Engineer: The surface this nanobody covers is a helix face with neighbouring strands and loops, on a DUF3168 domain-containing protein from Oceanibaculum.

The target sequence is: MEQALAAWLLAQLPVAAILGARLYPLVLPQEGQLPAATYQRIGADIEYDLDGPAGLERPLVQIDCWGSSFADARGLAGAIRDALHGYAGPMGDVTVQRIIIEREADEYEAETQLYRCGADYRISVST

The starting nanobody is: EVQLVESGGGLVQAGGSLRLSCVASGIDISDNITAWYRQPPGNERDWVATIYDASTYYADSVKGRFTVSRDNAKNTLYLQMNSLEPEDTATYYCWDNDYDIWGQGTLVTVSS

In silico complex, binder last:
Amino acid sequence: MEQALAAWLLAQLPVAAILGARLYPLVLPQEGQLPAATYQRIGADIEYDLDGPAGLERPLVQIDCWGSSFADARGLAGAIRDALHGYAGPMGDVTVQRIIIEREADEYEAETQLYRCGADYRISVST
Amino acid sequence: EVQLVESGGGLVQAGGSLRLSCVASGIDISDNITAWYRQPPGNERDWVATIYDASTYYADSVKGRFTVSRDNAKNTLYLQMNSLEPEDTATYYCWDNDYDIWGQGTLVTVSS
Repeated sequence: MEQALAAWLLAQLPVAAILGARLYPLVLPQEGQLPAATYQRIGADIEYDLDGPAGLERPLVQIDCWGSSFADARGLAGAIRDALHGYAGPMGDVTVQRIIIEREADEYEAETQLYRCGADYRISVST
Repeated sequence: EVQLVESGGGLVQAGGSLRLSCVASGIDISDNITAWYRQPPGNERDWVATIYDASTYYADSVKGRFTVSRDNAKNTLYLQMNSLEPEDTATYYCWDNDYDIWGQGTLVTVSS
């Protein structure tokens, strides 16, 4: 799911205009250009019934936007949010039913000396 | 050693076709997000096309003319370019998202 989301985001022009190819799984590369984003699957809810999985999954994907300033990190996070908010339709080989933001958090990360604007997206998909 | 190697670039007249190849070695690209980018002379690198699994995505400027595909058995990414225009002149790069690696590029020149 998270790779299908990443491929889809790279193709969204308002996002691509800011992000370019700087969307990375899990961790930022050392000395990479900013702003950039990381993506990570951090969980999933799988619906079950008496016949096994109900064919609906709700993966949770964390997207962190990183910038040397808060404005840069927030600007990228906003573009990604605008692309994902309210989207329903095809995404790779699955159909997205809805996307909601379960959590947002902004912070300064002292180890990297970067601003991080993070969001957890709950994505309901039919398989 | 992990690398991506592009080939198939060259000089072509407007309206012509080329097929670019990107052979991956040291990694398996079958399940990865892979893409083509291009850098026109004196300009920034622009996104062209992305493939992940069975899904393909294209920049508006190339839709209907370019086709991205992948042969998993050959570990090779392709870009079929039809109806080429002088504005398609650029160095074309392939990219793998999972490893964040780029090829060295192949030059495509479209003459009018």

Analyst: Every structure and effect here comes from computational prediction, with no confirmation by experiment. Swaps are always in the binder, and each design is built on the running best and compared with it. Numbering is sequential along each chain and follows no antibody scheme.

Engineer: What does p.Thr50Asn do in CDR2?

Analyst: Predicted affinity is higher, and this becomes the running best. Thr50 only grazes target Ala7, whereas Asn50 hydrogen-bonds to its backbone, probably because the amide reaches farther. Elsewhere, binder Ser55 gains contact with target Gly92, while binder Tyr52 loses contact with target Ala7 and binder Asp98 loses its hydrogen bond to target Gln3.

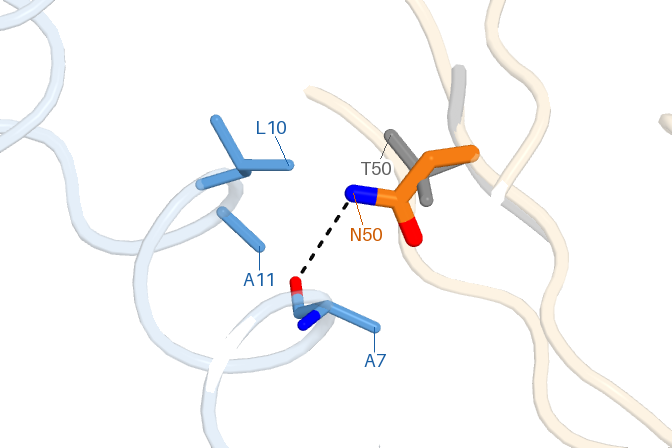
The p.Thr50Asn swap, with the old side chain gray, the new one orange, and target Ala7, Leu10 and Ala11 blue. Throughout, dashed lines are the polar contacts of just the one model drawn; the text goes by what most predictions agree on, which may be fewer bonds.

Engineer: And p.Asn97His in CDR3?

Analyst: It ranks higher and is carried forward. Asn97 hydrogen-bonds to target Tyr39 and the backbone of target Leu23. His97 keeps the backbone bond and rests against Tyr39, suggesting that a polar ring suits this spot. Contacts also shift elsewhere: binder Trp47 and Asp60 meet target Leu13 and binder Tyr52 regains target Ala7, while hydrogen bonds from binder Asp31 and Tyr52 to target Gln3 disappear, as does Ser55's packing.

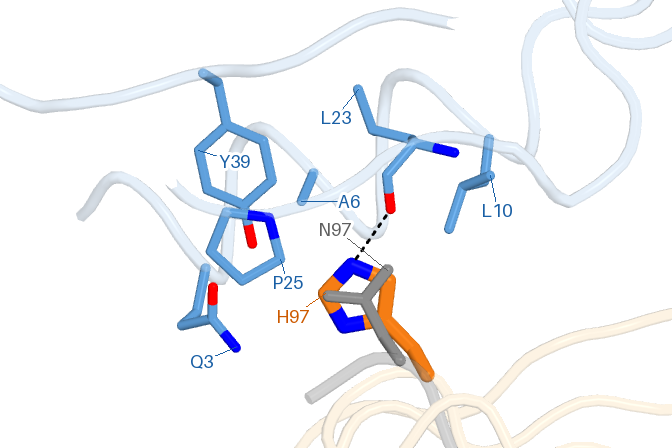
The p.Asn97His swap beside target Leu23, Pro25 and Tyr39.

Engineer: How does p.Tyr52Glu + p.Tyr57Arg + p.Ala59Met fare in CDR2?

Analyst: It brings a large predicted loss. In the running best, Tyr52 covers target Gln3, Ala4 and Ala7, Tyr57 covers target Ala7, Trp8 and Ala11, and Ala59 brushes target Leu13. The variant cannot be placed reliably. Charges may be poor substitutes for rings on this mostly nonpolar helix face, but no swap is isolated.

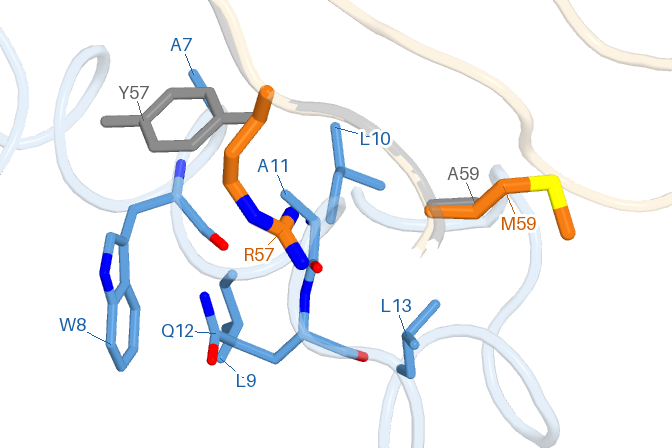
The p.Tyr57Arg + p.Ala59Met swaps laid onto the earlier pose, near target Trp8, Ala11 and Leu13.

Engineer: What about p.Ser55Ala, also in CDR2?

Analyst: It scores about level, so Ser55 stays. Serine lightly touches target Gly92 and Asp93, and alanine sits against Gly92. The hydroxyl appears to add little at this loop.

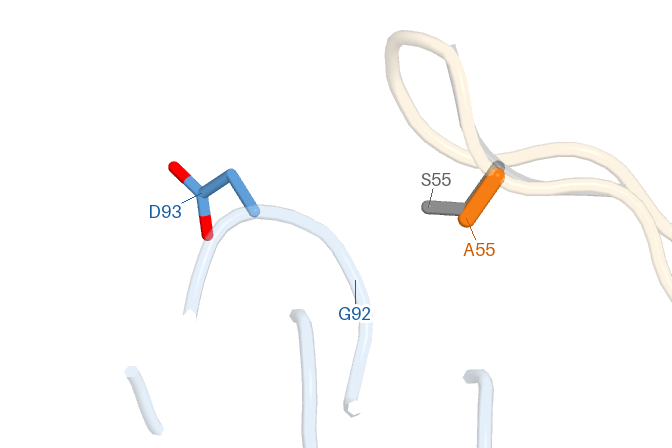
The p.Ser55Ala swap beside target Gly92 and Asp93.

Engineer: What happens with p.Ile33Pro in CDR1?

Analyst: It ranks far lower. Ile33 lies against Gln3, Ala6 and Ala7 of the target helix, and the proline variant has no dependable binding geometry. Proline may both remove that packing and distort the binder's backbone.

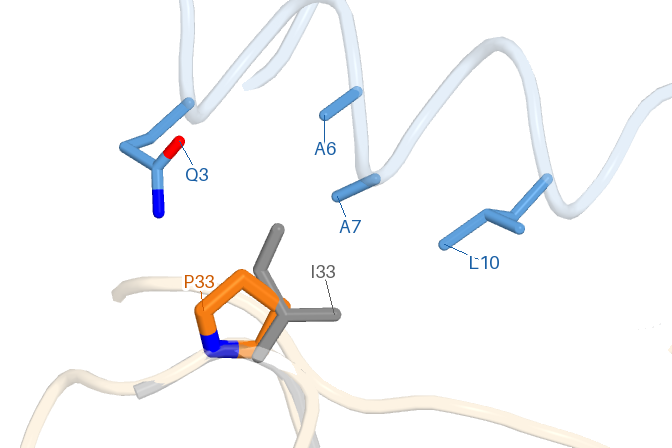
The p.Ile33Pro swap overlaid on the earlier pose, with target Gln3, Ala6 and Ala7.

Engineer: And p.Ile33Asp?

Analyst: The calculation strongly disfavors it. Isoleucine's helix contacts give way to an uncertain placement. Burying a carboxylate against the target's alanines would probably cost it its surrounding water without supplying a partner charge.

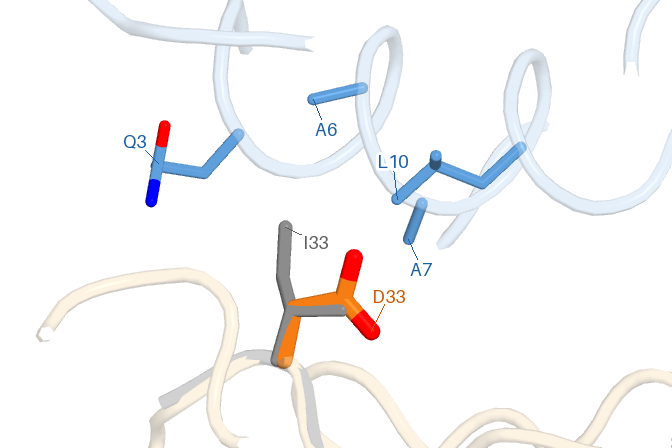
The p.Ile33Asp swap on the earlier pose, facing target Ala6, Ala7 and Leu10.

Engineer: How about p.Ile33Val + p.Tyr52Phe + p.Tyr57Phe?

Analyst: Predicted affinity is much lower. These swaps trim a carbon from Ile33 and a hydroxyl from each tyrosine, including the one through which Tyr57 can bond to the backbone of target Gly92. No trustworthy pose emerges. The helix may demand a close fit, though the three effects cannot be separated.

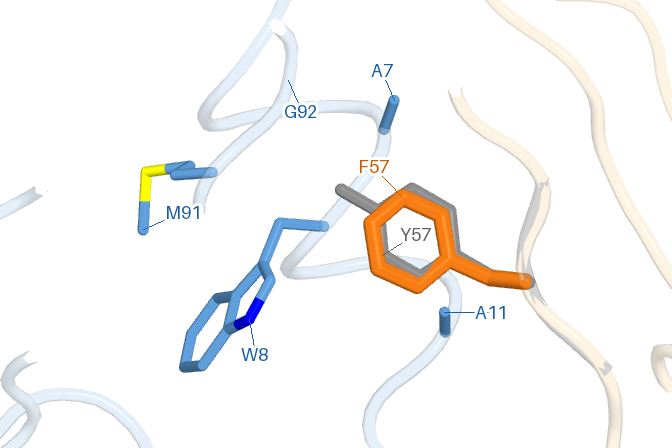
The p.Tyr57Phe swap on the earlier pose, near target Trp8, Met91 and Gly92.

Engineer: What comes of p.Ile33Thr + p.Tyr52Ile + p.His97Lys?

Analyst: That design scores far below the running best. It alters two helix contacts together with the ring that meets target Leu23 and Tyr39, and its own contacts are uncertain. Lost shape matching is plausible at any of the three sites.

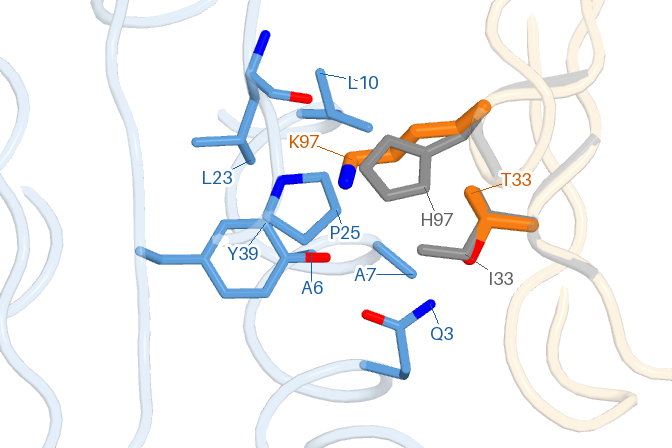
The p.Ile33Thr + p.His97Lys swaps on the earlier pose, with target Ala6, Ala7, Leu23 and Tyr39.

Engineer: Where does p.Ser55Arg land?

Analyst: Far lower in the ranking. Serine skims target Gly92 and Asp93, while the arginine variant cannot be positioned with confidence. Since alanine is tolerated, bulk may be the problem, despite the negative charge nearby.

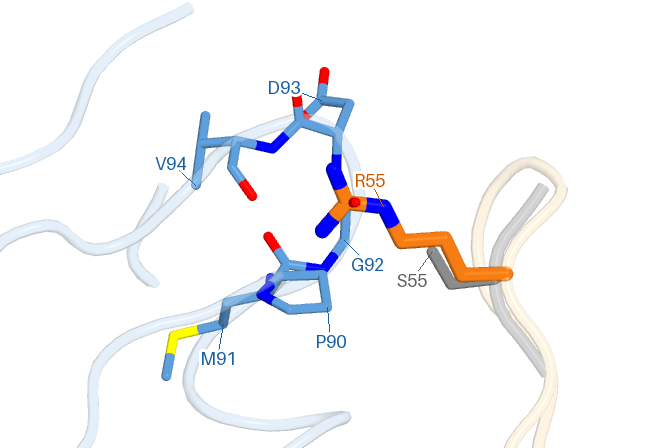
The p.Ser55Arg swap laid onto the earlier pose, beside target Met91, Gly92 and Asp93.

Engineer: What does p.Tyr57Phe do alone?

Analyst: It gives a large predicted loss. Phe57 still covers target Ala7, Trp8 and Ala11, but cannot hydrogen-bond to the target's Gly92 backbone, and binder Trp47 loses contact with target Leu13. This suggests that position 57 needs to reach the loop as well as the helix.

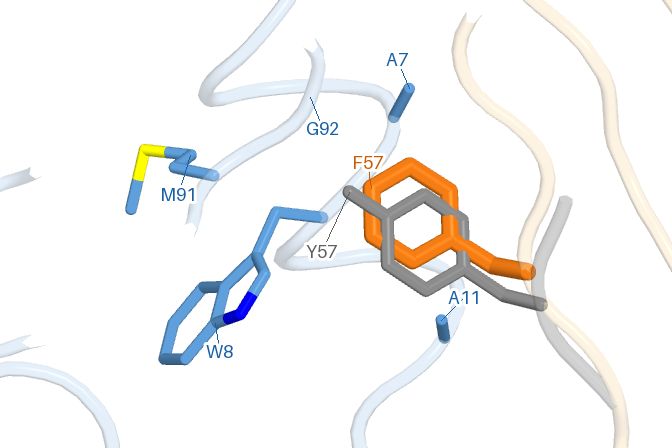
The p.Tyr57Phe swap among target Ala7, Trp8, Ala11 and Gly92.

Engineer: And p.Ile33Ser?

Analyst: It scores far below the running best. Serine is small and polar, so it probably cannot fill isoleucine's place against target Gln3, Ala6 and Ala7. The modelled complex is too uncertain to show new contacts.

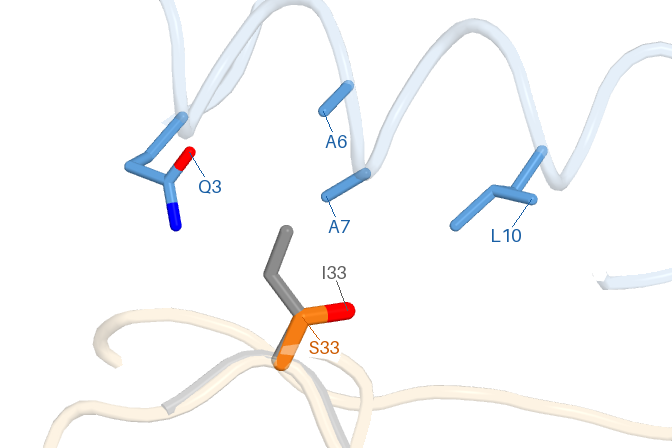
The p.Ile33Ser swap on the earlier pose, near target Gln3, Ala6 and Ala7.

Engineer: How does p.Asp53Lys + p.Tyr57Trp + p.Asp98Glu fare across CDR2 and CDR3?

Analyst: It is a predicted gain, and all three swaps enter the running best. Asp53 sits near the like charge of target Asp93, whereas Lys53 lies against that residue and forms a salt bridge. Trp57 keeps the helix contacts and trades the hydrogen bond to target Gly92 for packing, so it still spans helix and loop. Glu98 has no stable contact, where Asp98 shows a bond to target Gln3 in this comparison. Binder Asp100 also picks up target Tyr24. The charge reversal is an appealing explanation, but no single swap can take the credit.

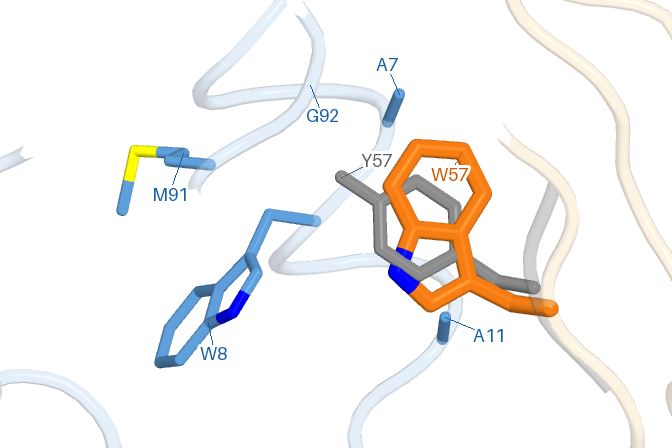
The p.Tyr57Trp swap with target Ala7, Trp8, Ala11 and Gly92.

Engineer: What about p.Asn50Thr + p.Ser55Ala + p.Thr56Ile in CDR2?

Analyst: Predicted affinity is essentially unchanged, and the running best stands. Thr50 gives up the backbone bond to target Ala7, Ala55 touches target Gly92 as serine does, and neither residue at 56 engages the target steadily. The contacts do not explain why undoing the earlier gain at 50 has no net cost here.

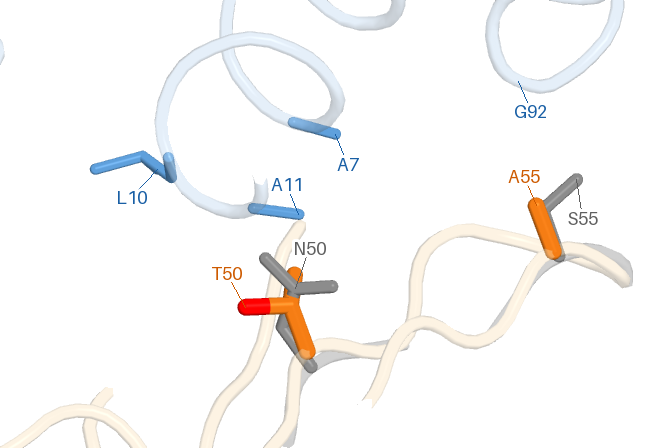
The p.Asn50Thr + p.Ser55Ala swaps near target Ala7 and Gly92.

Engineer: And p.Tyr99Asn in CDR3?

Analyst: It ranks about the same and is not kept. Neither side chain holds a lasting contact with the target, which probably explains the indifference.

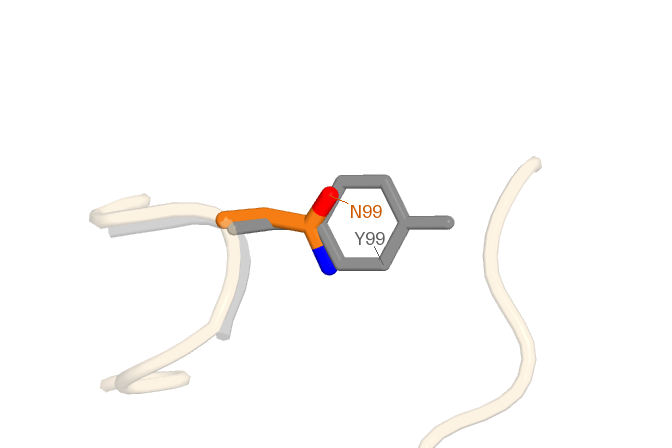
The p.Tyr99Asn swap, with no target residue close enough to draw.

Engineer: What happens with p.His97Val?

Analyst: It is strongly disfavored by the calculation. In the running best, His97 bonds to the target's Leu23 backbone and both leans on and hydrogen-bonds to target Tyr39. Valine's side chain has no ring and cannot form those bonds, a likely reason that no reliable pose results.

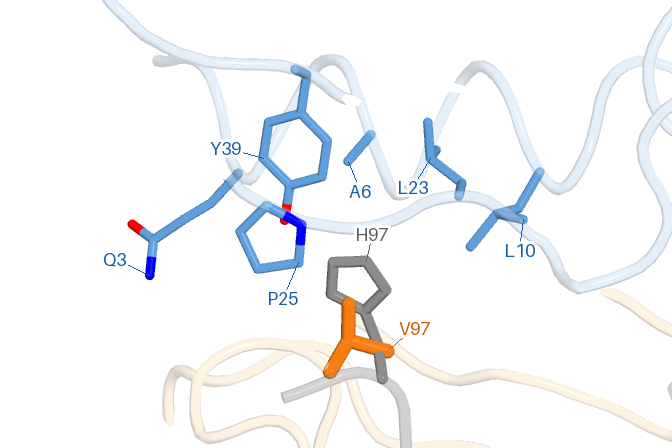
The p.His97Val swap near target Leu23, Pro25 and Tyr39.

Engineer: How does p.Asp100Asn do in CDR3?

Analyst: The prediction hardly moves, so Asp100 stays. Both residues lie against target Tyr24, suggesting that this contact does not need a charge.

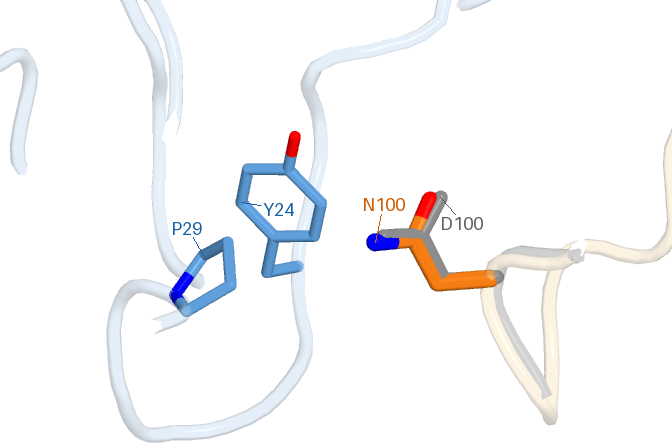
The p.Asp100Asn swap beside target Tyr24 and Pro29.

Engineer: What does p.Ser55Ala do on the present running best?

Analyst: It again scores about level and is not adopted. Either small side chain nestles against target Gly92, consistent with a dispensable hydroxyl.

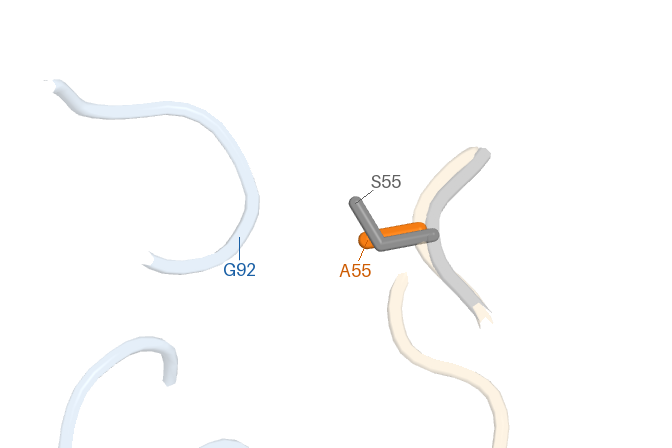
The p.Ser55Ala swap next to target Gly92.

Engineer: How about p.Ile33Thr + p.Tyr52His + p.Asp100Gly?

Analyst: Predicted affinity is far lower. Two helix contacts become more polar and the side chain meeting target Tyr24 disappears, leaving the binder's placement unresolved. This fits the other losses at 33, although any of the swaps could contribute.

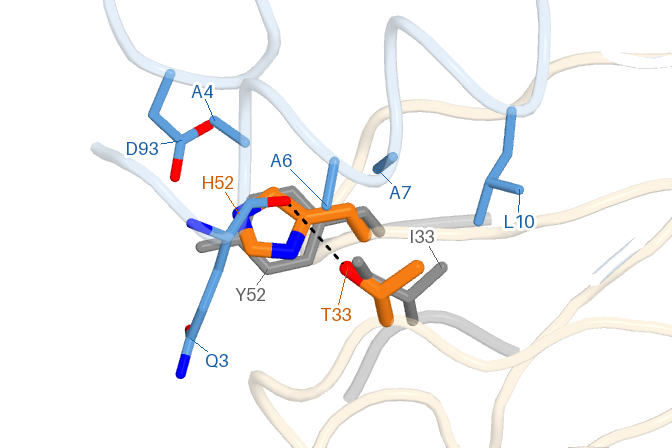
The p.Ile33Thr + p.Tyr52His swaps with target Gln3, Ala4, Ala6 and Ala7.

Engineer: And p.Tyr52Phe + p.Ser55Pro + p.Asp100Glu?

Analyst: It ranks much lower. Phe52 retains target Gln3, Ala4 and Ala7, Pro55 retains target Gly92, and Glu100 retains target Tyr24, so the contacts do not explain the loss. Proline might strain CDR2, or the hydroxyl at 52 might matter, but neither is isolated.

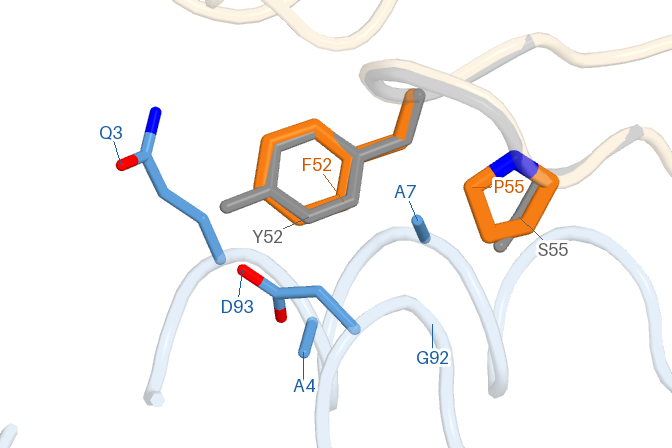
The p.Tyr52Phe + p.Ser55Pro swaps near target Gln3, Ala4, Ala7 and Gly92.

Engineer: Which design is best overall?

Analyst: The one carrying p.Thr50Asn + p.Asp53Lys + p.Tyr57Trp + p.Asn97His + p.Asp98Glu. It ranks far higher than the start, and its interface is predicted with confidence.

Its sequence is: EVQLVESGGGLVQAGGSLRLSCVASGIDISDNITAWYRQPPGNERDWVANIYKASTWYADSVKGRFTVSRDNAKNTLYLQMNSLEPEDTATYYCWDHEYDIWGQGTLVTVSS

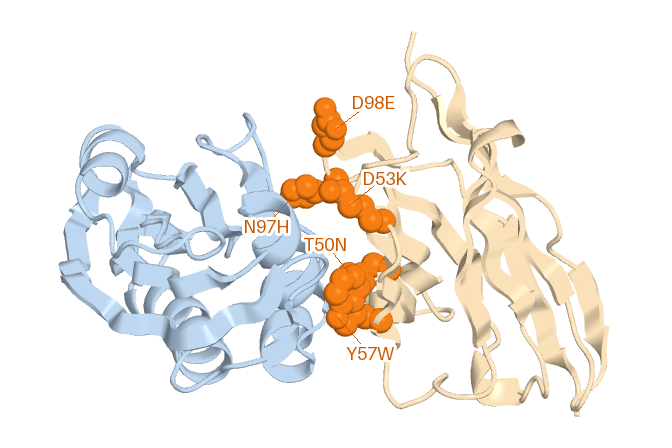
The whole final complex, with the target pale blue, the binder pale orange and the side chains that differ from the start as orange spheres.

Engineer: What does this target want from a binder?

Analyst: The predictions favor close, largely nonpolar coverage of its alanine-rich helix by binder Ile33, Tyr52 and a large aromatic at 57 that also reaches target Gly92, as tyrosine and tryptophan do. At 97 they favor histidine, a polar ring that meets the target's Leu23 backbone and Tyr39. Binder Lys53 complements target Asp93, though its support comes from a combined design, and Asn50 adds a backbone bond whose benefit may depend on its neighbours. Binder Tyr37, Trp47, Trp95 and Trp102 supply further aromatic contacts around target Leu10, Ala11, Leu13 and Ala21, but no swap tests them.

The calculation tolerates alanine at binder position 55 and asparagine at 99 or 100. It disfavors proline, aspartate or serine at 33, arginine at 55, phenylalanine at 57 and valine at 97. Every design replacing Tyr52 also ranks far lower, always alongside other swaps, so the predictions favor keeping it.